Designing a minibinder against a BrnT family toxin

The target was a bacterial BrnT family toxin: MKFTWHEEKRQSNLRKHGLDFAEAPHVFSGGTFTFEDIRFDYGEQRFVTVGLLDDGVVIIVHTETAEETRIISMRRANKHEQGLYFKIQKHLWMNTRK

The starting binder was: MNVEITIRFGNDERVLRFEVPPEDADEGLPDRLADWAILAALVELPELTRGAGPKLRARALIEIEEDGDNIRIDIRLPLPNGFVADIEVLVRN

Computed backbone of the complex, before any changes:
């Protein structure tokens, strides 16, 4: 899987959120929760992935093809969102334990 | 800002109400509210993730309507296990 982005978006995201798109592959290597954002008005498919980056929960908006994941934005979750993520992950982990 | 999320699954309905602090209200708020509503549904209705592994993927049909400071979001969330949740988010400023 190849990760790509528009450089101007990477710079803007780094200024706005303090997160570098280059870190996104680390998030995708771990436990994630991804949903496809199917809006009636899209020119392209968008996905939202919630996962972990080292010291916190992050939320990534991206597109996907069979060979490429293009990062659109990346931000830190607030406390509420982190709580939801960990509750969902606890539930999913219990499913894999049977 | 006052938010109400209504989650419908089968004959069940869950309503969540909360406030969004002004510091969290930027141009990305409607998209974040859609994200929050989907996550909240998965927490409130664990049945939606029955049989899922450590990576969960879902399809969300999201419609966002904004009228001034008022926001309405309608979400249809079919899950891989065949379950479907319908979510409505209403925001009044």
């Amino acid at each position: 899987m190849k990760f790509t982005w528009h450089e101007e978006k990477r710079q803007s995201n780094l200024r706005k959120h303090g997160l570098d798109f280059a870190e996104a592959p680390h998030v995708f290597s771990g436990g994630t929760f991804t949903f496809e954002d199917i809006r009636f008005d899209y020119g392209e498919q968008r996905f939202v992935t919630v996962g972990l980056l080292d010291d916190g929960v992050v939320i990534i908006v991206h597109t996907e093809t069979a060979e490429e994941t293009r990062i659109i934005s990346m931000r830190r979750a607030n406390k509420h969102e982190q709580g939801l993520y960990f509750k969902i992950q606890k539930h999913l982990w219990m499913n894999t334990r049977k | 800002m006052n938010v109400e999320i209504t989650i419908r699954f089968g004959n069940d309905e869950r309503v969540l109400r909360f406030e969004v602090p002004p510091e969290d209200a930027d141009e990305g708020l409607p998209d974040r509210l859609a994200d929050w509503a989907i996550l909240a549904a998965l927490v409130e209705l664990p049945e939606l993730t029955r049989g899922a592994g450590p990576k969960l993927r879902a399809r969300a049909l999201i419609e966002i309507e904004e009228d001034g400071d008022n926001i309405r979001i309608d979400i249809r969330l079919p899950l891989p296990n065949g379950f479907v949740a319908d979510i409505e988010v209403l925001v009044r400023n």

All structures and binding outcomes described here were computed predictions, not measurements.

1. The binder was changed by Leu42Phe, and predicted binding fell below that of the starting design, the first running best. Both side chains rested against target Phe33 and Ile88 from helix 1. However, binder Ala60 and Ile62 lost their backbone hydrogen bonds to target Ile38, suggesting that the bulkier ring disturbed the pairing of binder strand 3 with the target.

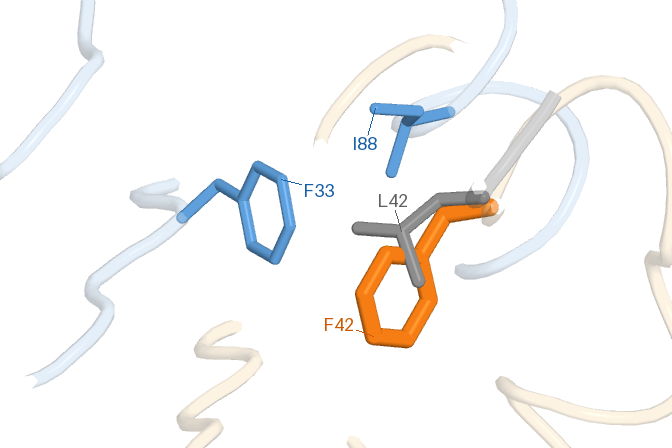
Leu42Phe beside target Phe33 and Ile88, with the old side chain gray, the new one orange and target residues blue. The close-ups each come from a single predicted structure, whose polar contacts are dashed; the text counts only contacts that most of the models share.

2. Computationally, the binder carrying Ile62Glu bound less well than the running best. On strand 3, isoleucine had leaned against target Asp37. Glutamate gained a salt bridge to target Arg39 but brought its negative charge close to Asp37, a repulsion that may have outweighed the gain. Hydrogen bonds to target His91 also disappeared.

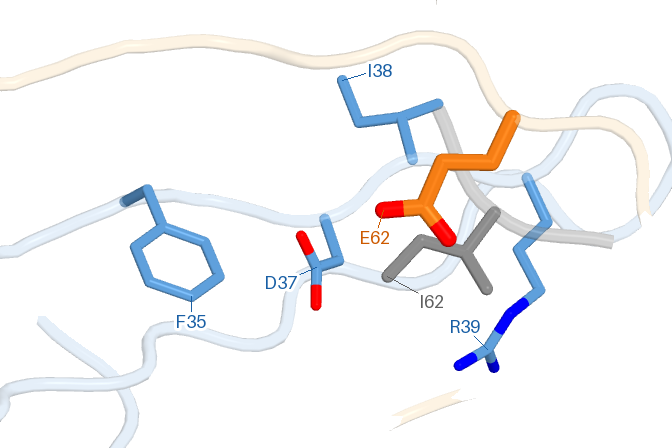
Ile62Glu with target Phe35, Asp37, Ile38 and Arg39.

3. With Gly53Met, binding was expected to decrease. This loop glycine had only grazed target Leu92 and Thr96, and the variant could not be placed reliably. The loop may need glycine's small size or backbone freedom.

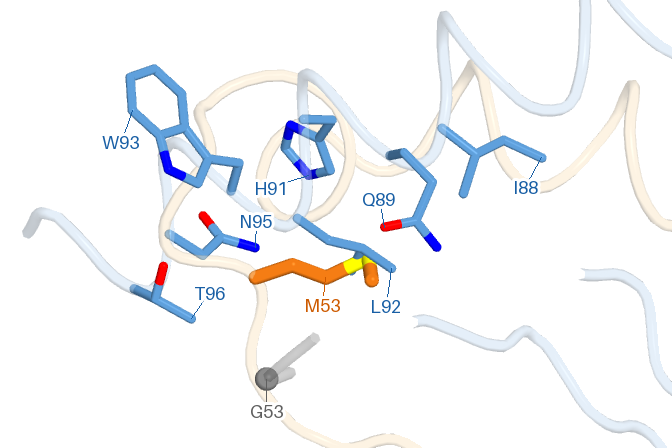
Gly53Met overlaid on the earlier pose, near target Leu92, Trp93 and Thr96.

4. The next replacement was Arg57Leu, and modelled binding worsened greatly. The strand 3 arginine had lain against target Thr34 and formed a salt bridge with target Glu64. No dependable complex emerged, but leucine's inability to pair with that charge is a plausible cause.

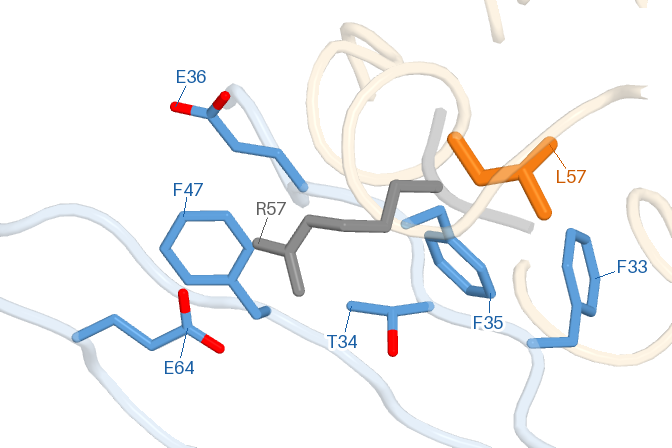
Arg57Leu overlaid on the earlier pose, near target Thr34, Glu36 and Glu64.

5. With Arg57Leu + Ala60Trp, the binder was predicted to grip far worse. Ala60, also on strand 3, had shared backbone hydrogen bonds with target Glu36 and Ile38. The variant's placement was uncertain, and since Arg57Leu was damaging alone, this round could not reveal the tryptophan's own effect.

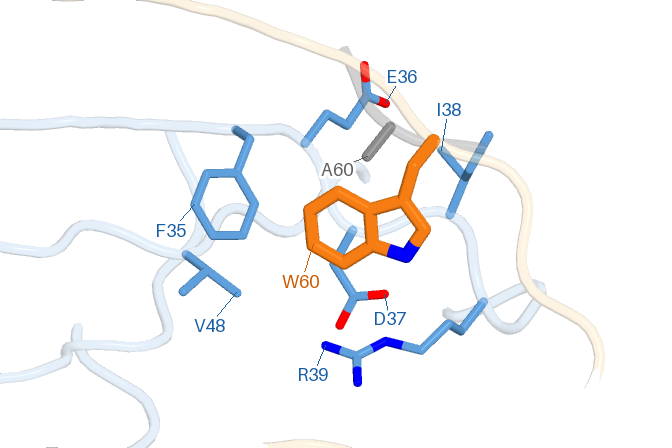
Ala60Trp with target Phe35, Glu36 and Ile38.

6. The binder was changed by Leu39Val, which impaired predicted binding. From helix 1, leucine had reached a hydrophobic patch of target Phe33, Leu84 and Ile88. Valine is shorter and less suited to helices, and either could have mattered, though there was no trustworthy pose to check.

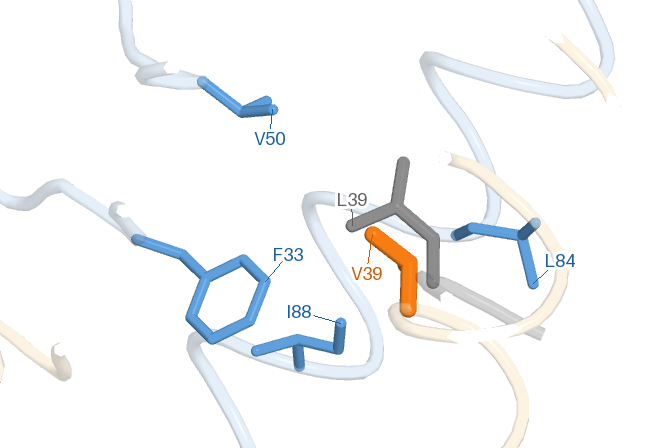
Leu39Val with target Phe33, Val50, Leu84 and Ile88.

7. Computationally, the Leu42Met binder compared very unfavorably with the running best, and it found no convincing position on the target. With both methionine and phenylalanine faring worse, target Phe33 and Ile88 seemed to favor leucine's particular shape over hydrophobicity alone.

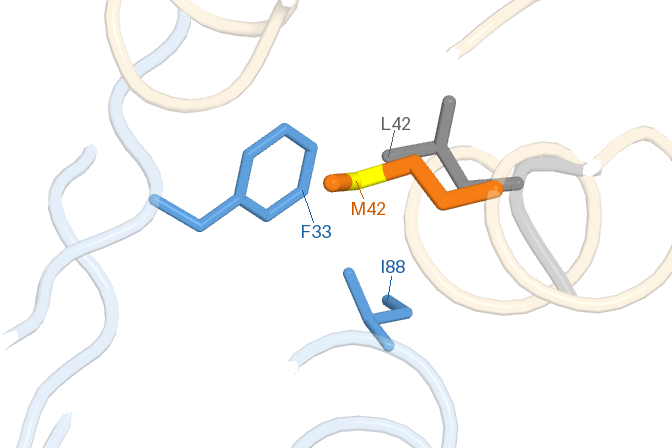
Leu42Met overlaid on the earlier pose, beside target Phe33 and Ile88.

8. Once Trp36Arg was introduced, binding was expected to increase greatly, and this variant became the running best. On helix 1, tryptophan had touched target Glu81, whereas arginine lay against target His80. Binder Ala52 gained a backbone hydrogen bond to target Asn95, and binder Pro54 and Ala58 met target Thr96 and Phe33 respectively, while binder Ile62 left target Asp37. A flexible, positive side chain near acidic Glu81 may have let the whole interface settle better, although no salt bridge appeared there.

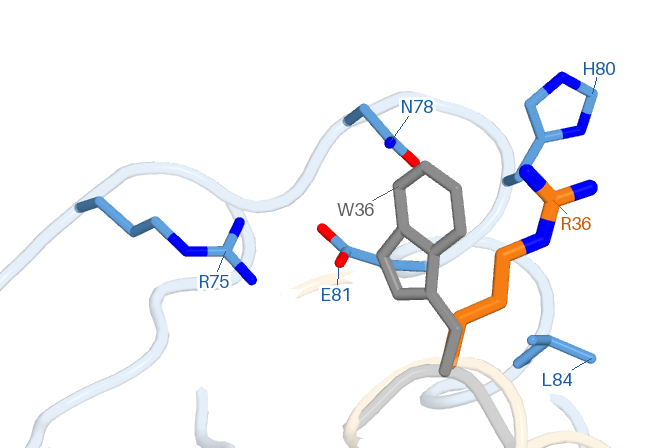
Trp36Arg with target His80, Glu81 and Leu84.

9. This round tested Lys55His + Arg57His on strand 3, and predicted binding worsened sharply. Binder His55 kept a hydrogen bond to target Gly30 and exchanged the one to Phe28 for one to Thr32. Binder His57 still touched target Thr34 but lacked the Glu64 salt bridge, and helix 1 lost its hold on target Phe33. The missing bridge recalled round 4, but neither replacement could be blamed alone.

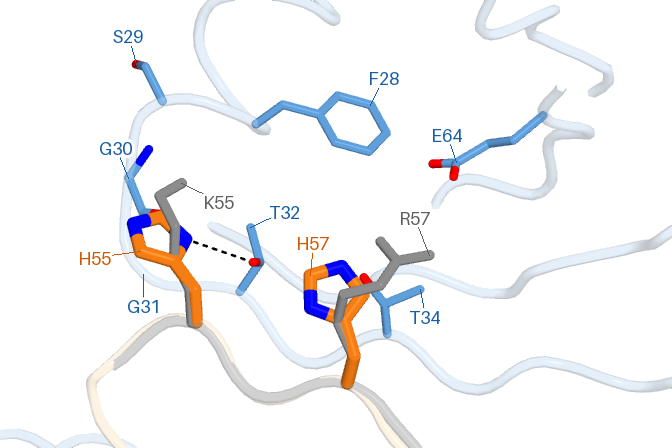
Lys55His + Arg57His with target Phe28, Gly30, Thr32, Thr34 and Glu64.

10. With Phe83Leu, the modelled grip was about the same, and the running best was retained. Neither side chain at this strand 5 position made lasting contact with the target, which probably explains the indifference.

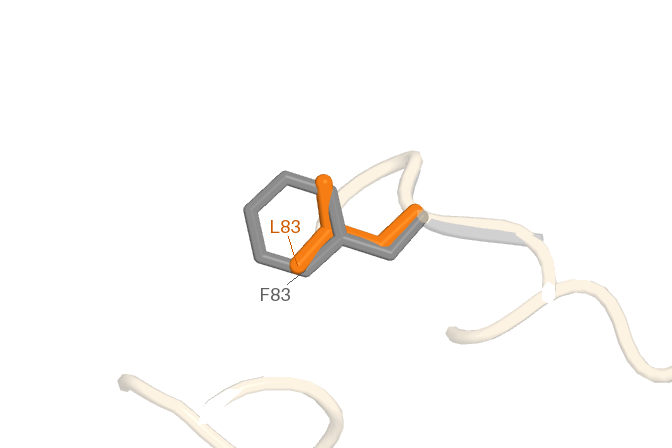
Phe83Leu, with no target residue near enough to draw.

11. The binder was changed by Ala60Trp alone, and predicted binding was severely impaired. Tryptophan touched target Phe35, as alanine had, but the backbone hydrogen bonds to target Glu36 and Ile38 vanished. Binder Ile38, Leu39 and Leu42 also left target Phe33. The large ring probably wedged the surfaces apart.

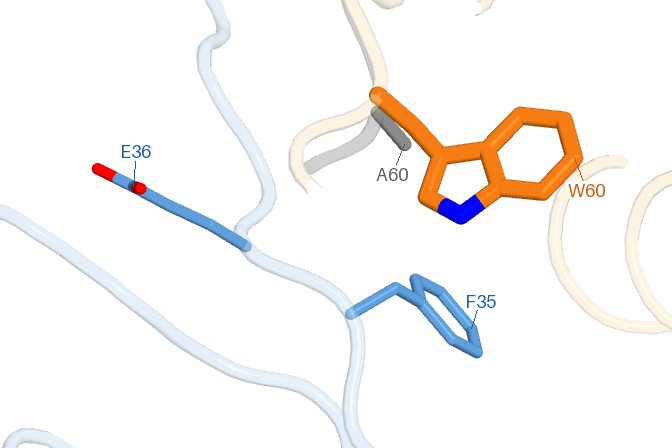
Ala60Trp with target Phe35 and Glu36.

12. Computationally, the Glu63Arg binder bound comparably to the running best and was not kept. Glutamate at this strand 3 position had no steady partner by then, and arginine only brushed target Phe40, while binder Ile62 lost contact with target Arg39. Charge seemed to matter little here.

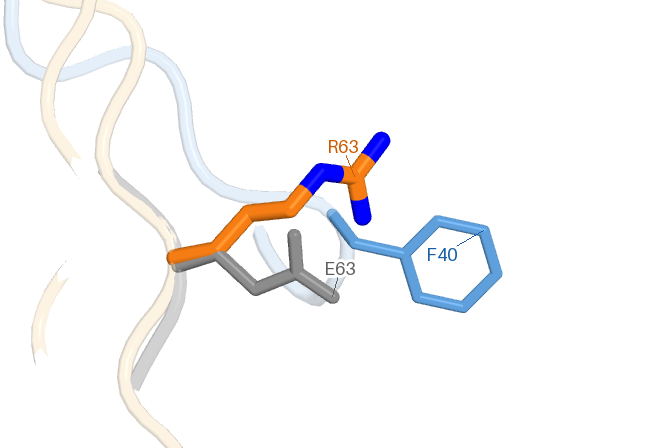
Glu63Arg beside target Phe40.

13. With Leu39Phe, binding was expected to decrease steeply. The ring kept contact with target Phe33 and Leu84 but exchanged Ile88 for Val50. Binder Ala58 lost target Phe33, although binder Arg36 gained a hydrogen bond to target His80. Together with the valine result, this suggested a site sized for leucine.

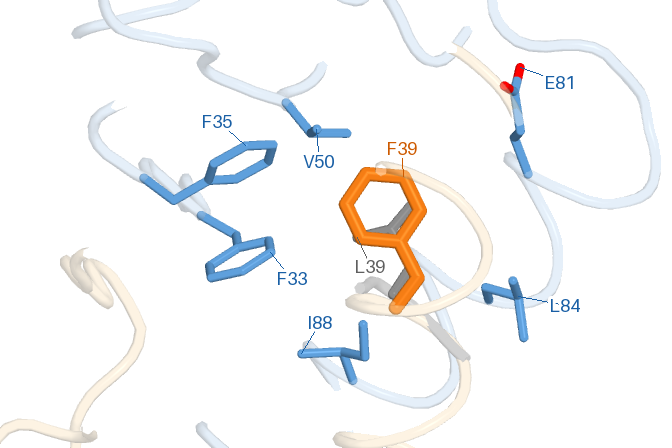
Leu39Phe with target Phe33, Val50, Leu84 and Ile88.

14. The next replacement was Arg36Glu, and modelled binding worsened. Glutamate stayed against target His80 and even hydrogen-bonded to it, but it placed a negative charge near target Glu81. That repulsion likely cost more than the new bond provided.

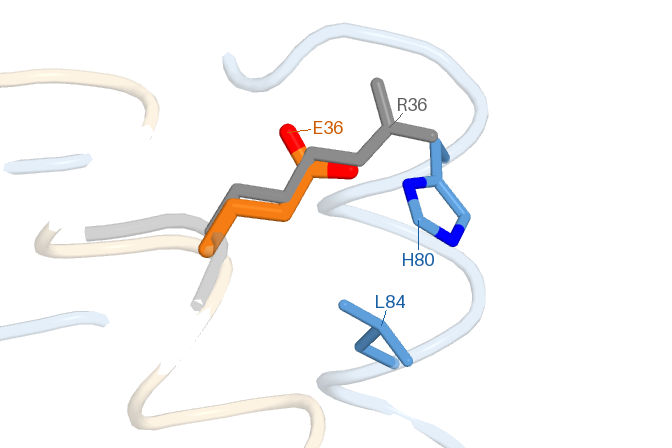
Arg36Glu with target His80 and Leu84.

15. With Leu56Arg + Arg59Lys on strand 3, the predicted grip was much weaker. Binder Arg56 kept leucine's contacts but put a charge against hydrophobic target Phe33 and Leu92. Binder Lys59 touched target Ile38 instead of forming a salt bridge with Glu36, and binder Pro46 and Thr49 lost contacts with target His91. Either replacement could have been responsible.

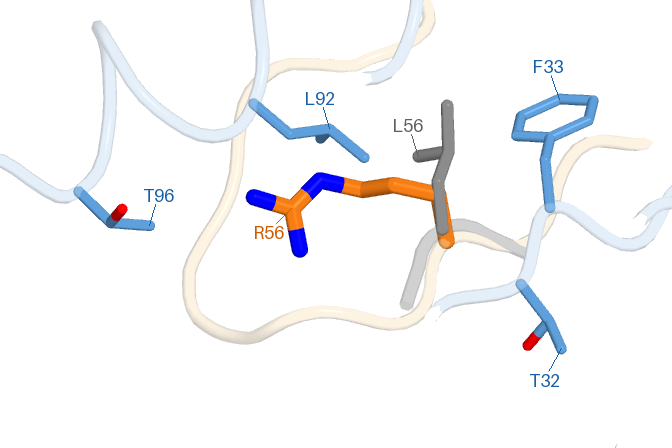
Leu56Arg with target Thr32, Phe33, Leu92 and Thr96.

16. The binder was changed by Leu56Phe + Ala58Leu, and predicted binding declined. Both strand 3 positions kept their backbone hydrogen bonds, but position 56 lost target Leu92 and position 58 shifted from target Phe33 to Phe35. Binder Ile38 also left target Phe33, and binder Pro46 left His91. The combined bulk may have crowded the interface.

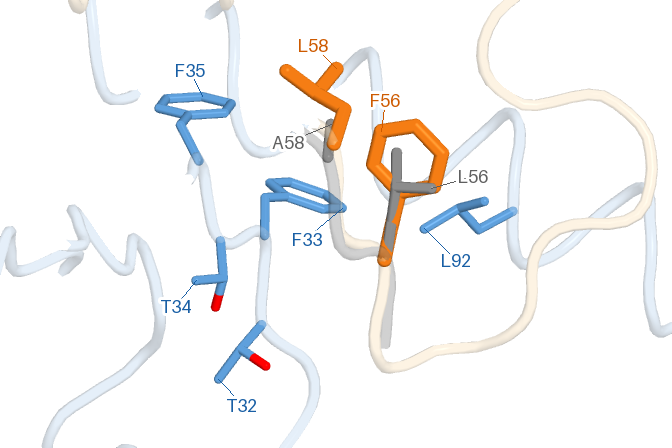
Leu56Phe + Ala58Leu with target Phe33, Phe35 and Leu92.

17. Computationally, the binder carrying Asp35Thr + Phe83Leu bound more favorably and became the running best. On helix 1, Asp35 had originally formed a salt bridge with target Arg75, but by this stage it only skimmed Phe35, Val48 and Arg75. Threonine settled against target Phe35, plausibly helped by its methyl group and lack of charge. Binder Leu83 had no steady contact and had been neutral alone in round 10, so threonine probably supplied the gain.

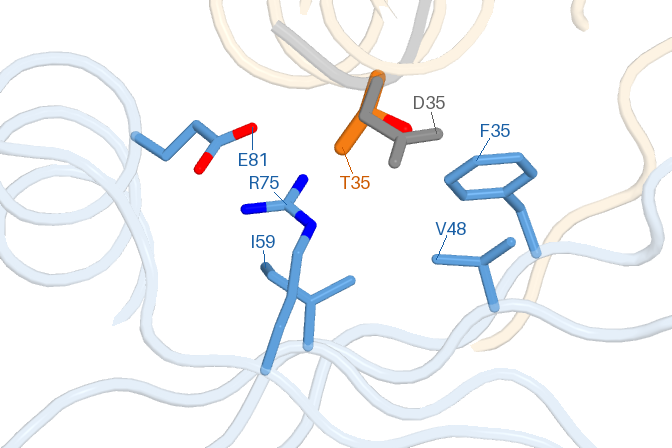
Asp35Thr with target Phe35, Val48 and Arg75.

18. Once Arg36Pro was introduced, binding was expected to decrease relative to the new running best. Proline touched target Glu81 instead of His80. It removed arginine's reach and positive charge and may also have strained helix 1.

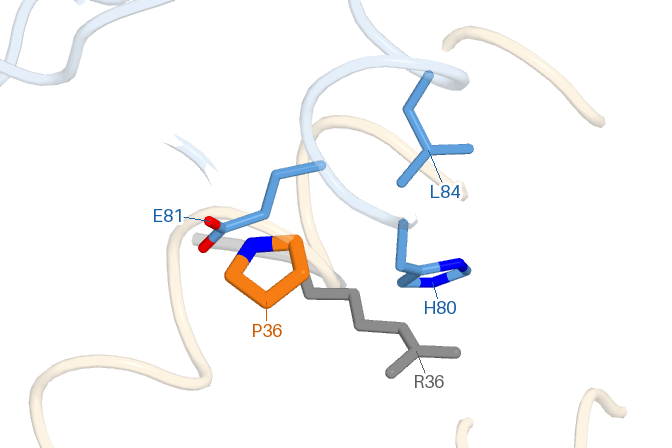
Arg36Pro with target His80, Glu81 and Leu84.

19. This round tested Arg36Lys + Arg57Asp, and modelled binding worsened. Lysine retained the positive charge and the contact with target His80, adding a hydrogen bond to it. Aspartate scarcely reached target Thr34 and could not pair with Glu64. Earlier rounds made position 57 the likelier cause, though neither replacement was tested alone.

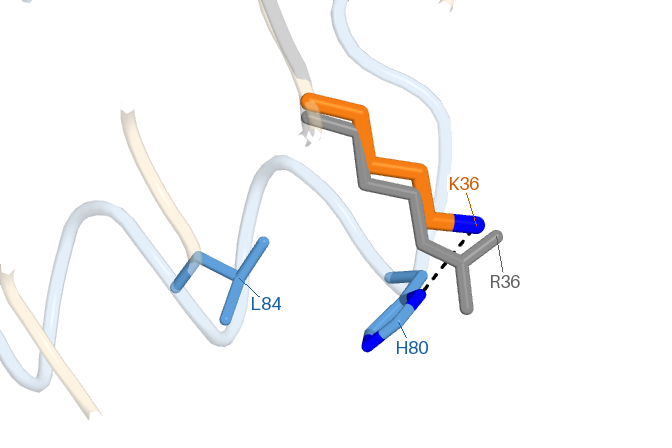
Arg36Lys with target His80 and Leu84.

The overall best design carried Asp35Thr + Trp36Arg + Phe83Leu. It had a confidently modelled interface and was predicted to bind far better than the start.

Its sequence was: MNVEITIRFGNDERVLRFEVPPEDADEGLPDRLATRAILAALVELPELTRGAGPKLRARALIEIEEDGDNIRIDIRLPLPNGLVADIEVLVRN

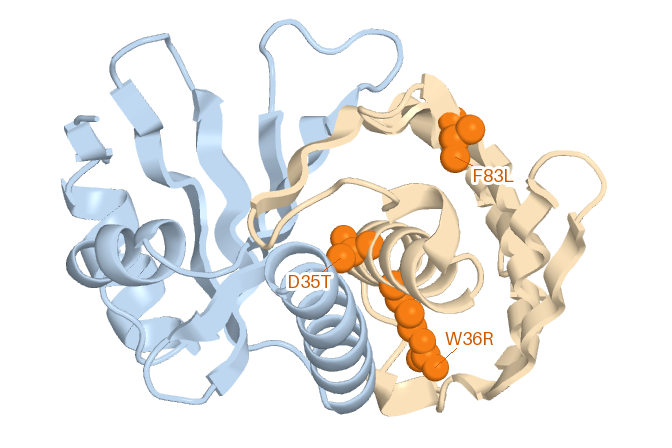
The final complex, with the target pale blue, the binder pale orange and the side chains changed from the start as orange spheres.

For this target, the predictions favored a binder strand paired with the target's backbone, with binder Leu56, Ala58, Ala60 and Ile62 hydrogen-bonding along target Thr32 to Ile38. Beside it, a helix covered a hydrophobic patch of target Phe33, Phe35, Leu84 and Ile88, using binder Ile38, Leu39, Leu42 and Val43. Leucine was the best side chain tried at binder positions 39 and 42, and a small, uncharged threonine appeared to suit 35. Around this core, the predictions favored arginine at binder position 36, against target His80, and at 57, paired with target Glu64.

They argued against bulk at binder positions 53 and 60, enlarging 56 and 58 together, tryptophan or proline at 36, and acidic side chains near target Asp37 or Glu81. Binder positions 63 and 83, which had little or no contact with the target, tolerated the replacements tried.